The starting design was a 124-residue nanobody, modelled against a haloacid dehalogenase from Corynebacterium, with its CDR loops lying across a strand of the target and the neighbouring helices. The structures and binding outcomes described here were all computed, not measured in experiments.

Target sequence: MNRAFMQQSEVCRRTEAVLFDFNGTLSDDETILERSYAQALENAELAPLGPGEYAACLGKSEPEIARDILTPRHATDRYTEFLAAVGAAYAQLSWRAGCIDKQTVEFVRSLKGQGYPLGIVTGTLRQMIMPAVRDNGLEDHLDVIVTIEDVAHGKPAPDGYLQAAAVLGVEPGAVLAFEDSRAGVESARSAGMSVVGIGPNTGESSALVARFPDMRSAAASLMRVLRK

Starting nanobody: QVQLQESGGGLVQAGGSLRLSCATSTHISSFKAMAWFRQAPGKEREFVAVLYVRTGAADYANSVKNRFTISRDNAKNTVYLQMNSLKPEDTAVYYCAATSGLFVGKKPEYYDNWGQGTQVTVSS

Folding the sequences together gives this model.
């Protein structure tokens, strides 16, 4: 019996609440986010994304990304308008692409049905996440959403995860977090939480209790062992 | 229907103290958060303090940190705001608010239950 299996079993038994990152975790939407920024630039008649420009923004909050894109275009005075256009494009594009698959929704629904308090901690904006959560039927299964607007310090700082735990009334050490990025893993670990990694960008396996290529795979593995 | 009622406002000299109370018609445990906001004439309603009900954790606006304390008495279904070292810029109508919604924190739009407000006036 290996250490990863023993750690996973013990963590599942201790888990009192579950917190999810959104982009790249609950929503498989990296390509859709890039297209949303590209479409917003085109609509604003600003220079299109250059090679590697969006990739250099990965891991940043949506406010940070928007600023980084507008600054070299000398268009920071259009920040509010631009970010609204990104959000509108994201809502439409993510819905058509099915970025939140039905197995992920069923996993969240199943955890709620078992009595787990559930939440989202995200570097995105309320205007971007709210349509996705509502339109995919997640709204009734969640107990809290913490966005970048709600915290003084975004990921990798622990602020959002700590706030979500405080709202849910659970000890951070009893929280299982799902994350897809190094900054998000650091955020949840700094809050004192156990972390499941989703995808290739979470950093070293020693920081994680488990790793899966996607949320669908995590749901298939964990649905039978997360019991309240 | 949930009702929130503030009390304890009034006129006080700079450097003085006041304690505001917010009585609720239901158990405090039915909310995720209770908060105080304030509004000075001609300004937007601004965040003062929040209490996360299930843990008792609190957070404050920078302008009031170390001077104001939010607290509660579960038996009386009451939340308090102890205001010390008051300044003329603290003059405002103070509102109690509560929420059980998905978004919880410092934004007024997160709160679906509001009191009528109580006036605090700090004279120099």
């Amino acid at each position: 019996m290996n250490r990863a299996f023993m750690q996973q079993s013990e963590v599942c038994r201790r888990t009192e609440a579950v917190l999810f990152d959104f982009n790249g975790t609950l929503s498989d939407d990296e390509t859709i986010l890039e297209r949303s920024y590209a479409q917003a630039l085109e609509n604003a008649e600003l220079a299109p994304l250059g090679p590697g420009e969006y990739a250099a923004c990965l891991g940043k909050s949506e406010p940070e990304i928007a600023r980084d894109i507008l600054t070299p275009r000398h268009a920071t005075d259009r920040y509010t308008e631009f970010l609204a256009a990104v959000g509108a494009a994201y809502a439409q594009l993510s819905w058509r692409a099915g970025c939140i698959d039905k197995q992920t929704v069923e996993f969240v629904r199943s955890l709620k049905g078992q009595g787990y308090p559930l939440g989202i901690v995200t570097g995105t904006l309320r205007q971007m996440i709210m349509p996705a959560v509502r339109d995919n039927g997640l709204e009734d299964h969640l107990d809290v959403i913490v966005t970048i607007e709600d915290v003084a310090h975004g990921k990798p700082a622990p602020d959002g995860y700590l706030q979500a735990a405080a709202v849910l009334g659970v000890e951070p050490g009893a929280v299982l977090a799902f994350e897809d990025s190094r900054a998000g893993v650091e955020s949840a670990r700094s809050a004192g939480m156990s972390v499941v990694g989703i995808g290739p960008n979470t950093g070293e396996s020693s920081a994680l209790v488990a790793r899966f290529p996607d949320m669908r795979s995590a749901a298939a593995s964990l649905m039978r062992v997360l019991r309240k | 229907q949930v009702q929130l009622q503030e009390s304890g406002g009034g006129l006080v000299q700079a450097g003085g103290s006041l304690r505001l109370s917010c009585a609720t018609s239901t158990h405090i445990s039915s909310f995720k958060a209770m908060a105080w906001f304030r509004q000075a004439p001609g300004k937007e309603r601004e965040f003062v303090a929040v209490l996360y009900v299930r843990t008792g954790a609190a957070d404050y606006a920078n302008s009031v940190k170390n001077r104001f304390t939010i607290s509660r008495d579960n038996a009386k279904n009451t939340v308090y705001l102890q205001m010390n070292s008051l300044k003329p810029e603290d003059t405002a109508v103070y509102y109690c608010a509560a929420t059980s919604g998905l978004f919880v924190g410092k934004k007024p739009e997160y709160y679906d239950n509001w009191g009528q407000g109580t006036q605090v006036t700090v004279s120099s």

Numbering runs sequentially along each chain, without an antibody scheme. CDR3 supplied most of the interface. Its L102 lay against target residues L142, D143, V144 and I145, with a main-chain hydrogen bond to the backbone of I145, while F103 rested on the target's R126, M130, I145 and T147. Binder V104 touched target V167 and hydrogen-bonded through its backbone to Q163. Further along the loop, K107 met target E149, and Y110 leaned on target D150 and hydrogen-bonded to it.

In CDR2, Y52 covered the target's Q163, A166 and V167, R54 reached target G169, and T55 touched A166 and G169 while hydrogen-bonding to the A166 backbone. From CDR1, K32 bonded to the backbone of target D143 and contacted V167.

## Trial 1: L102→E and Y110→W

Against the target, the form carrying L102→E and Y110→W was predicted to perform far worse than the parent, here the starting design. It could not be placed reliably, so there were no new contacts to read. A carboxylate beside the target's L142 and I145 seemed unfavorable, but the tryptophan could also have disturbed the bond to D150.

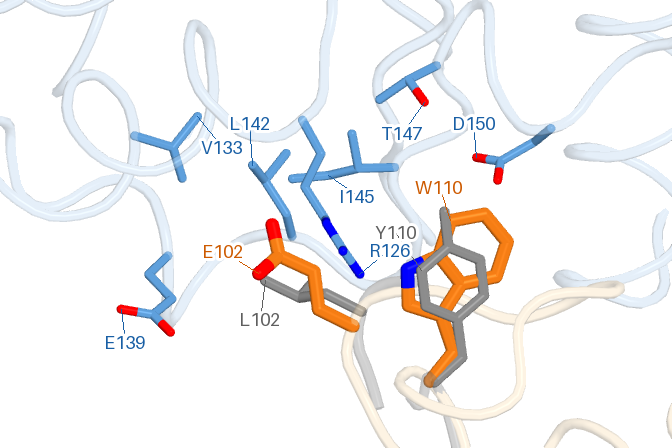
L102→E and Y110→W laid onto the parent's pose, with old side chains gray, new ones orange, and target residues including L142, I145 and D150 blue. Only one of the repeated predictions is pictured each time, with dashes for its possible hydrogen bonds; the text goes by what most predictions agree on, which may be fewer bonds.

## Trial 2: F103→M

According to the prediction, F103→M made the binder worse at holding the target. Methionine still reached the target's R126, M130 and I145, but not T147. I suspected that a flexible chain covered this patch less well than a flat, rigid ring.

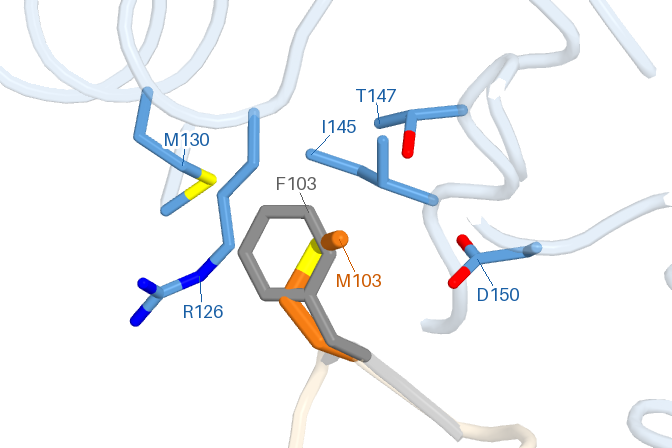
F103→M beside target R126, M130, I145 and T147.

## Trial 3: F103→L and Y110→R

The way I read the prediction, F103→L with Y110→R was a large loss for binding. The pair removed the rings that had rested on target M130 and D150, and no dependable pose emerged. Arginine might in principle have paired with D150, but nothing showed that it did.

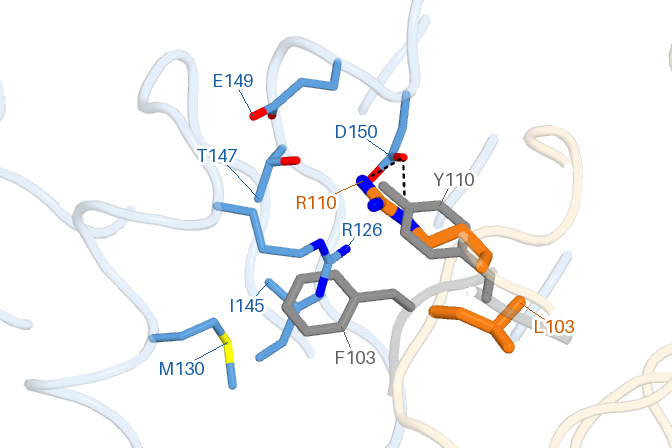
F103→L and Y110→R with target R126, M130, I145 and D150.

## Trial 4: L102→A

With L102→A, computed binding suffered badly. The nanobody no longer had a well-defined position on the target. Alanine can make the same backbone hydrogen bond as leucine, so I inferred that the larger side chain, lying along target L142 to I145, was needed to seat the loop.

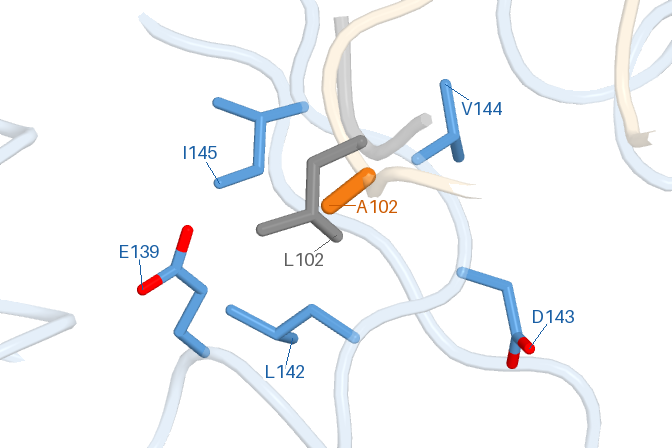
L102→A against target L142, D143, V144 and I145.

## Trial 5: F103→E

The F103→E mutant was expected to bind the target far less avidly than the parent. Glutamate formed a salt bridge with target R126 and still touched M130, but let go of I145 and T147. Apparently the charge pair was poor compensation for covering a largely nonpolar surface.

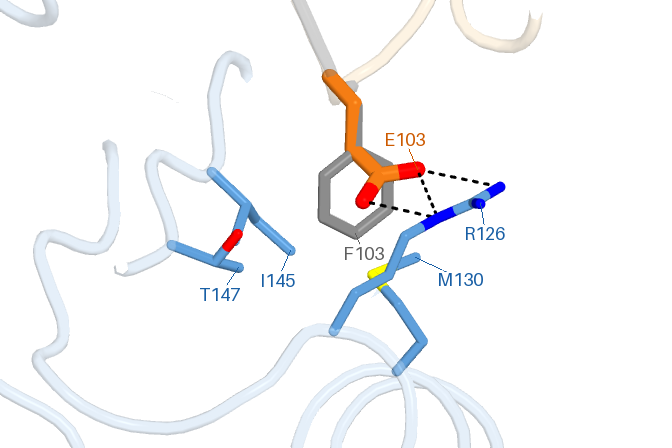
F103→E among target R126, M130, I145 and T147.

## Trial 6: T55→E

Taken on its own, T55→E appeared to disfavor binding in the model. Glutamate stayed against target A166 but lost the hydrogen bond to its backbone and the contact with G169, although binder R54 picked up target L168. The likely problem was that a carboxylate cannot donate to a backbone carbonyl as a hydroxyl can.

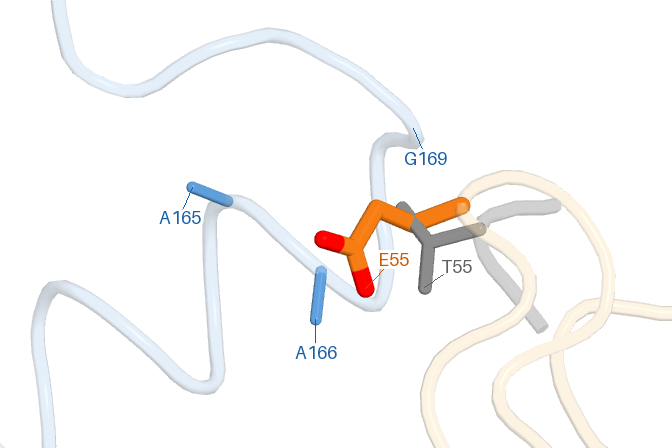
T55→E near target A165, A166 and G169.

## Trial 7: Y52→T

Against the target, the Y52→T form was predicted to perform worse than the parent. Threonine kept the contacts with target A166 and V167 but fell short of Q163. A small, partly polar side chain probably buried less of this helix face.

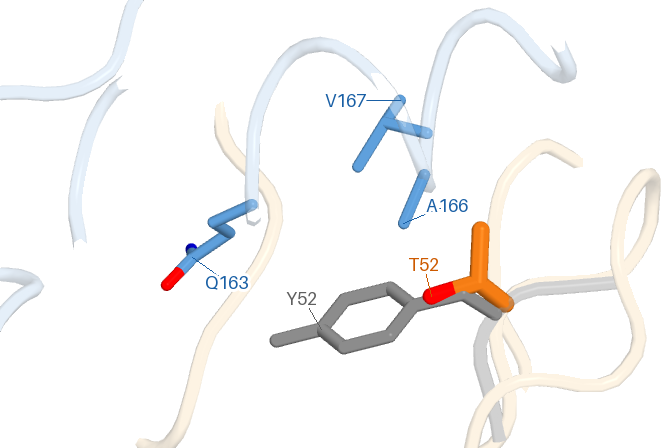
Y52→T facing target Q163, A166 and V167.

## Trial 8: Y52→R and F103→W

According to the prediction, Y52→R with F103→W made the binder much worse at holding the target. Its placement was too uncertain to assign contacts. A charge over the target's A166 and V167 could have been responsible, as could an oversized ring by M130 and I145, and the trial did not separate them.

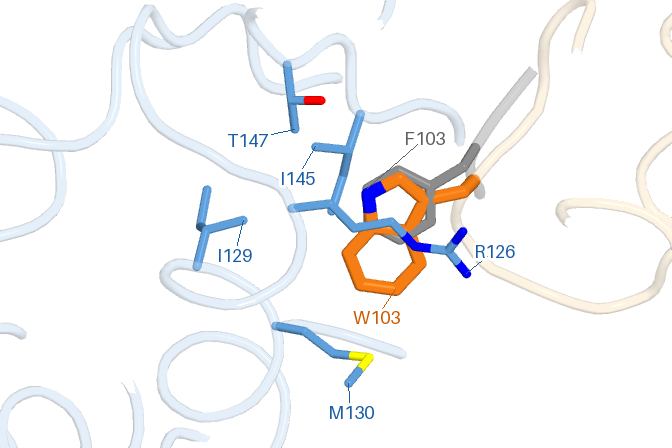
F103→W with target R126, I129, M130 and I145.

## Trial 9: T55→R and L102→W

As I saw it, T55→R with L102→W was a heavy loss for predicted binding. Again there was no trustworthy pose. Arginine removed the hydroxyl that had bonded to target A166, and tryptophan may have been too bulky for leucine's place on the strand, so either could have done the damage.

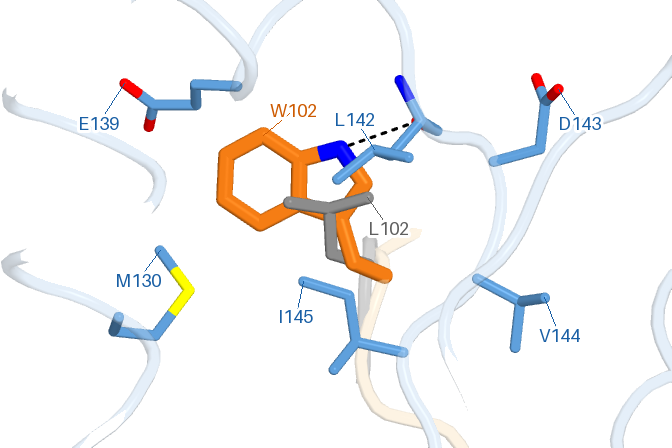
L102→W with target M130, E139 and L142 to I145.

## Trial 10: R54→I and F103→L

When it came to R54→I with F103→L, modelled binding suffered greatly. Isoleucine kept target G169 and added L168, while leucine held R126, M130 and I145 but lost T147. Elsewhere, binder L102 gained target E139 and binder K32 lost V167. These modest shifts did not explain so large a drop, though losing the ring at 103 had already proved costly alone.

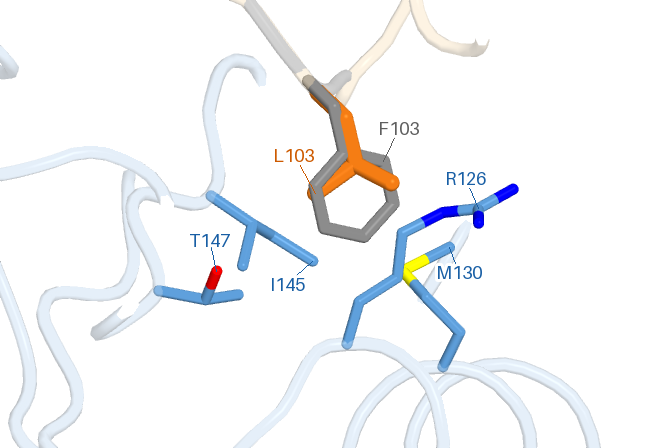
F103→L beside target R126, M130, I145 and T147.

## Trial 11: R54→K and A57→I

The mutant with R54→K and A57→I was expected to bind more avidly than the parent, and both replacements were carried forward. Lysine touched target G169 just as arginine had. Isoleucine settled against target A166, which alanine had only grazed. Fuller nonpolar contact was a plausible explanation, but neither replacement was tested alone.

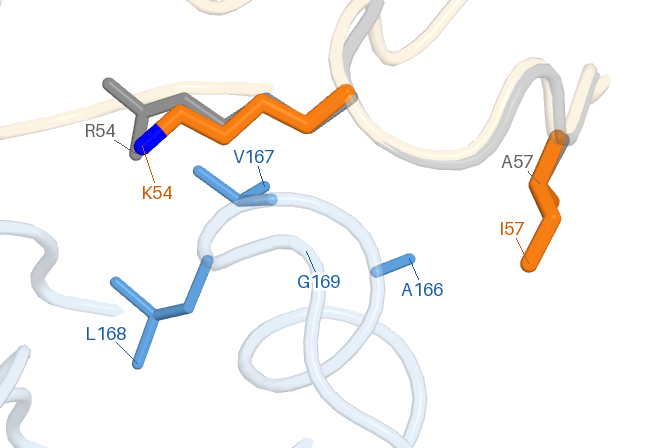
R54→K and A57→I along target A166, V167, L168 and G169.

## Trial 12: T55→D

Taken on its own, T55→D appeared to disfavor computed binding strongly, and it was dropped. Like glutamate, aspartate remained on target A166 while losing both the backbone hydrogen bond and G169. Carbonyls are exposed at the end of a helix, and the shorter acid may have held its charge uncomfortably close to them.

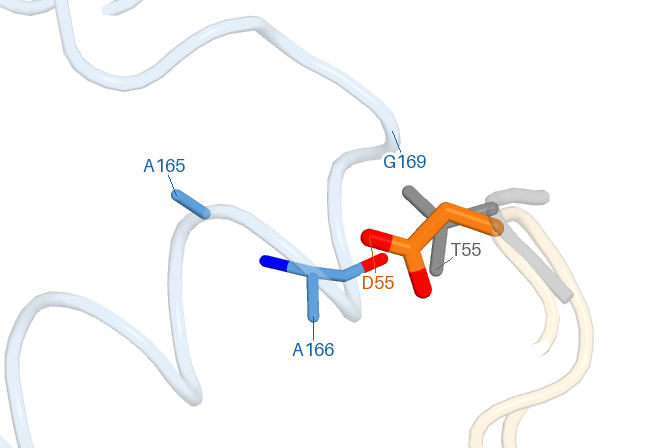
T55→D near target A165, A166 and G169.

## Trial 13: K107→F

Against the target, the K107→F form was predicted to perform better, and it became the parent. The lysine had by now been only brushing target E149 and D150, whereas phenylalanine lay against E149. Despite its acidic neighbours, lysine had shown no salt bridge, and a ring on the glutamate's methylene groups was perhaps worth more.

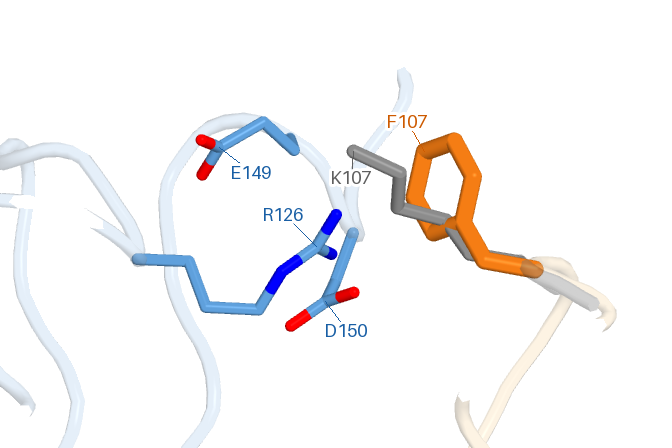
K107→F beside target R126, E149 and D150.

## Trial 14: T55→S

According to the prediction, T55→S made the binder better at holding the target, so it was kept. Serine preserved the contact with target A166 and the hydrogen bond to its backbone, but gave up G169. Binder K54 also shifted from G169 to L168. Shedding the methyl while keeping the hydroxyl may have let the loop sit more comfortably.

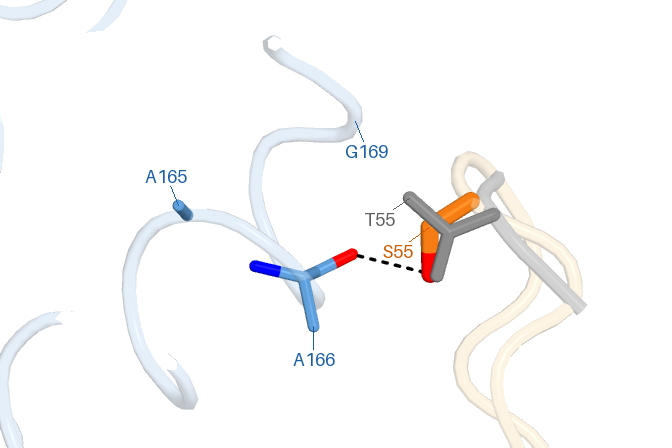
T55→S near target A165, A166 and G169.

## Trial 15: Y110→I

To my eye, Y110→I was a major loss for modelled binding. In the parent, tyrosine lay against target R126 as well as D150, to which it hydrogen-bonded. Isoleucine retained only R126, and new contacts from binder F103 to target I129 and T147 did not compensate. That suggested tyrosine's reach and hydroxyl were useful here.

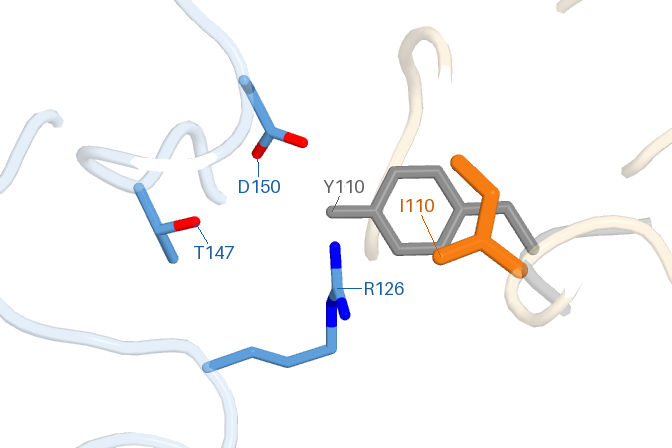
Y110→I with target R126, T147 and D150.

## Trial 16: Y52→L

As for Y52→L, predicted binding was essentially unaffected, and the parent was retained. Leucine kept target A166 and V167 and lost Q163, while binder I57 came off A166. Threonine had also lost Q163 and had fared worse, albeit in an earlier parent, so nonpolar bulk seemed to matter more than that particular contact.

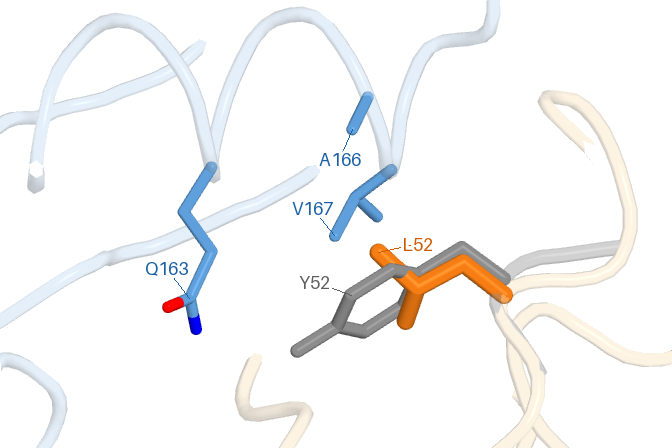
Y52→L facing target Q163, A166 and V167.

## Trial 17: F103→N and Y110→A

The mutant with F103→N and Y110→A was expected to bind less avidly than the parent and was not kept. Asparagine stayed on target R126 and hydrogen-bonded to it and to the I145 backbone, but gave up the nonpolar contacts with M130 and I145. Alanine made no lasting contact, while binder F107 gained target D150. The new interactions may explain why the loss was milder than with Y110→I, though the pairing left that uncertain.

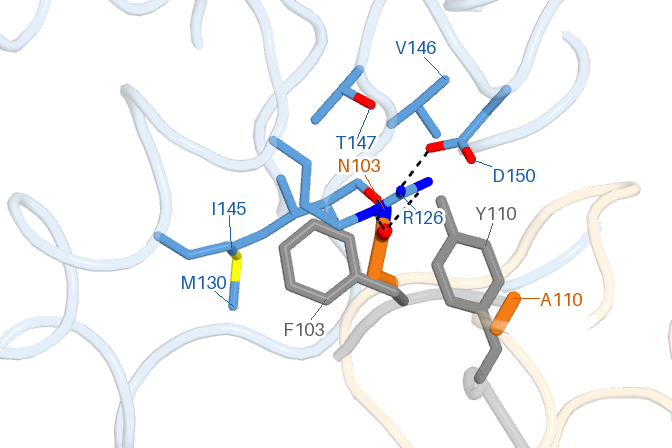
F103→N and Y110→A with target R126, M130, I145 and D150.

## The final design and what the target favored

The best design came from trial 14. It carried R54→K, T55→S, A57→I and K107→F, and was predicted to bind far better than the start, with a confidently modelled interface.

Final nanobody: QVQLQESGGGLVQAGGSLRLSCATSTHISSFKAMAWFRQAPGKEREFVAVLYVKSGIADYANSVKNRFTISRDNAKNTVYLQMNSLKPEDTAVYYCAATSGLFVGKFPEYYDNWGQGTQVTVSS

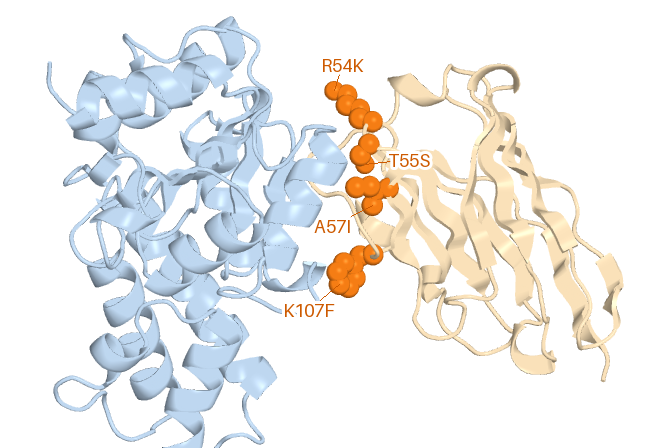
The whole final complex, with the target pale blue, the binder pale orange and the side chains that differ from the start as orange spheres.

The predictions favored a CDR3 anchored by leucine at 102 along the target's L142 to I145, phenylalanine at 103 over R126, M130 and I145, and tyrosine at 110 bonded to D150. At binder position 107, a ring against E149 did better than a loosely placed positive charge. Binder K32 and V104 kept their hydrogen bonds but were never varied.

Around target A166, the predictions favored a small hydroxyl at binder position 55, serine above threonine, and a sizeable hydrophobic side chain at 52, either tyrosine or leucine. Lysine at 54 and isoleucine at 57 helped as a pair. The changes to avoid, on this computed evidence, were acids at 55 or 103, a small side chain at 52 or 102, and giving up the ring at 103 or 110, even where a new salt bridge or hydrogen bond came in exchange.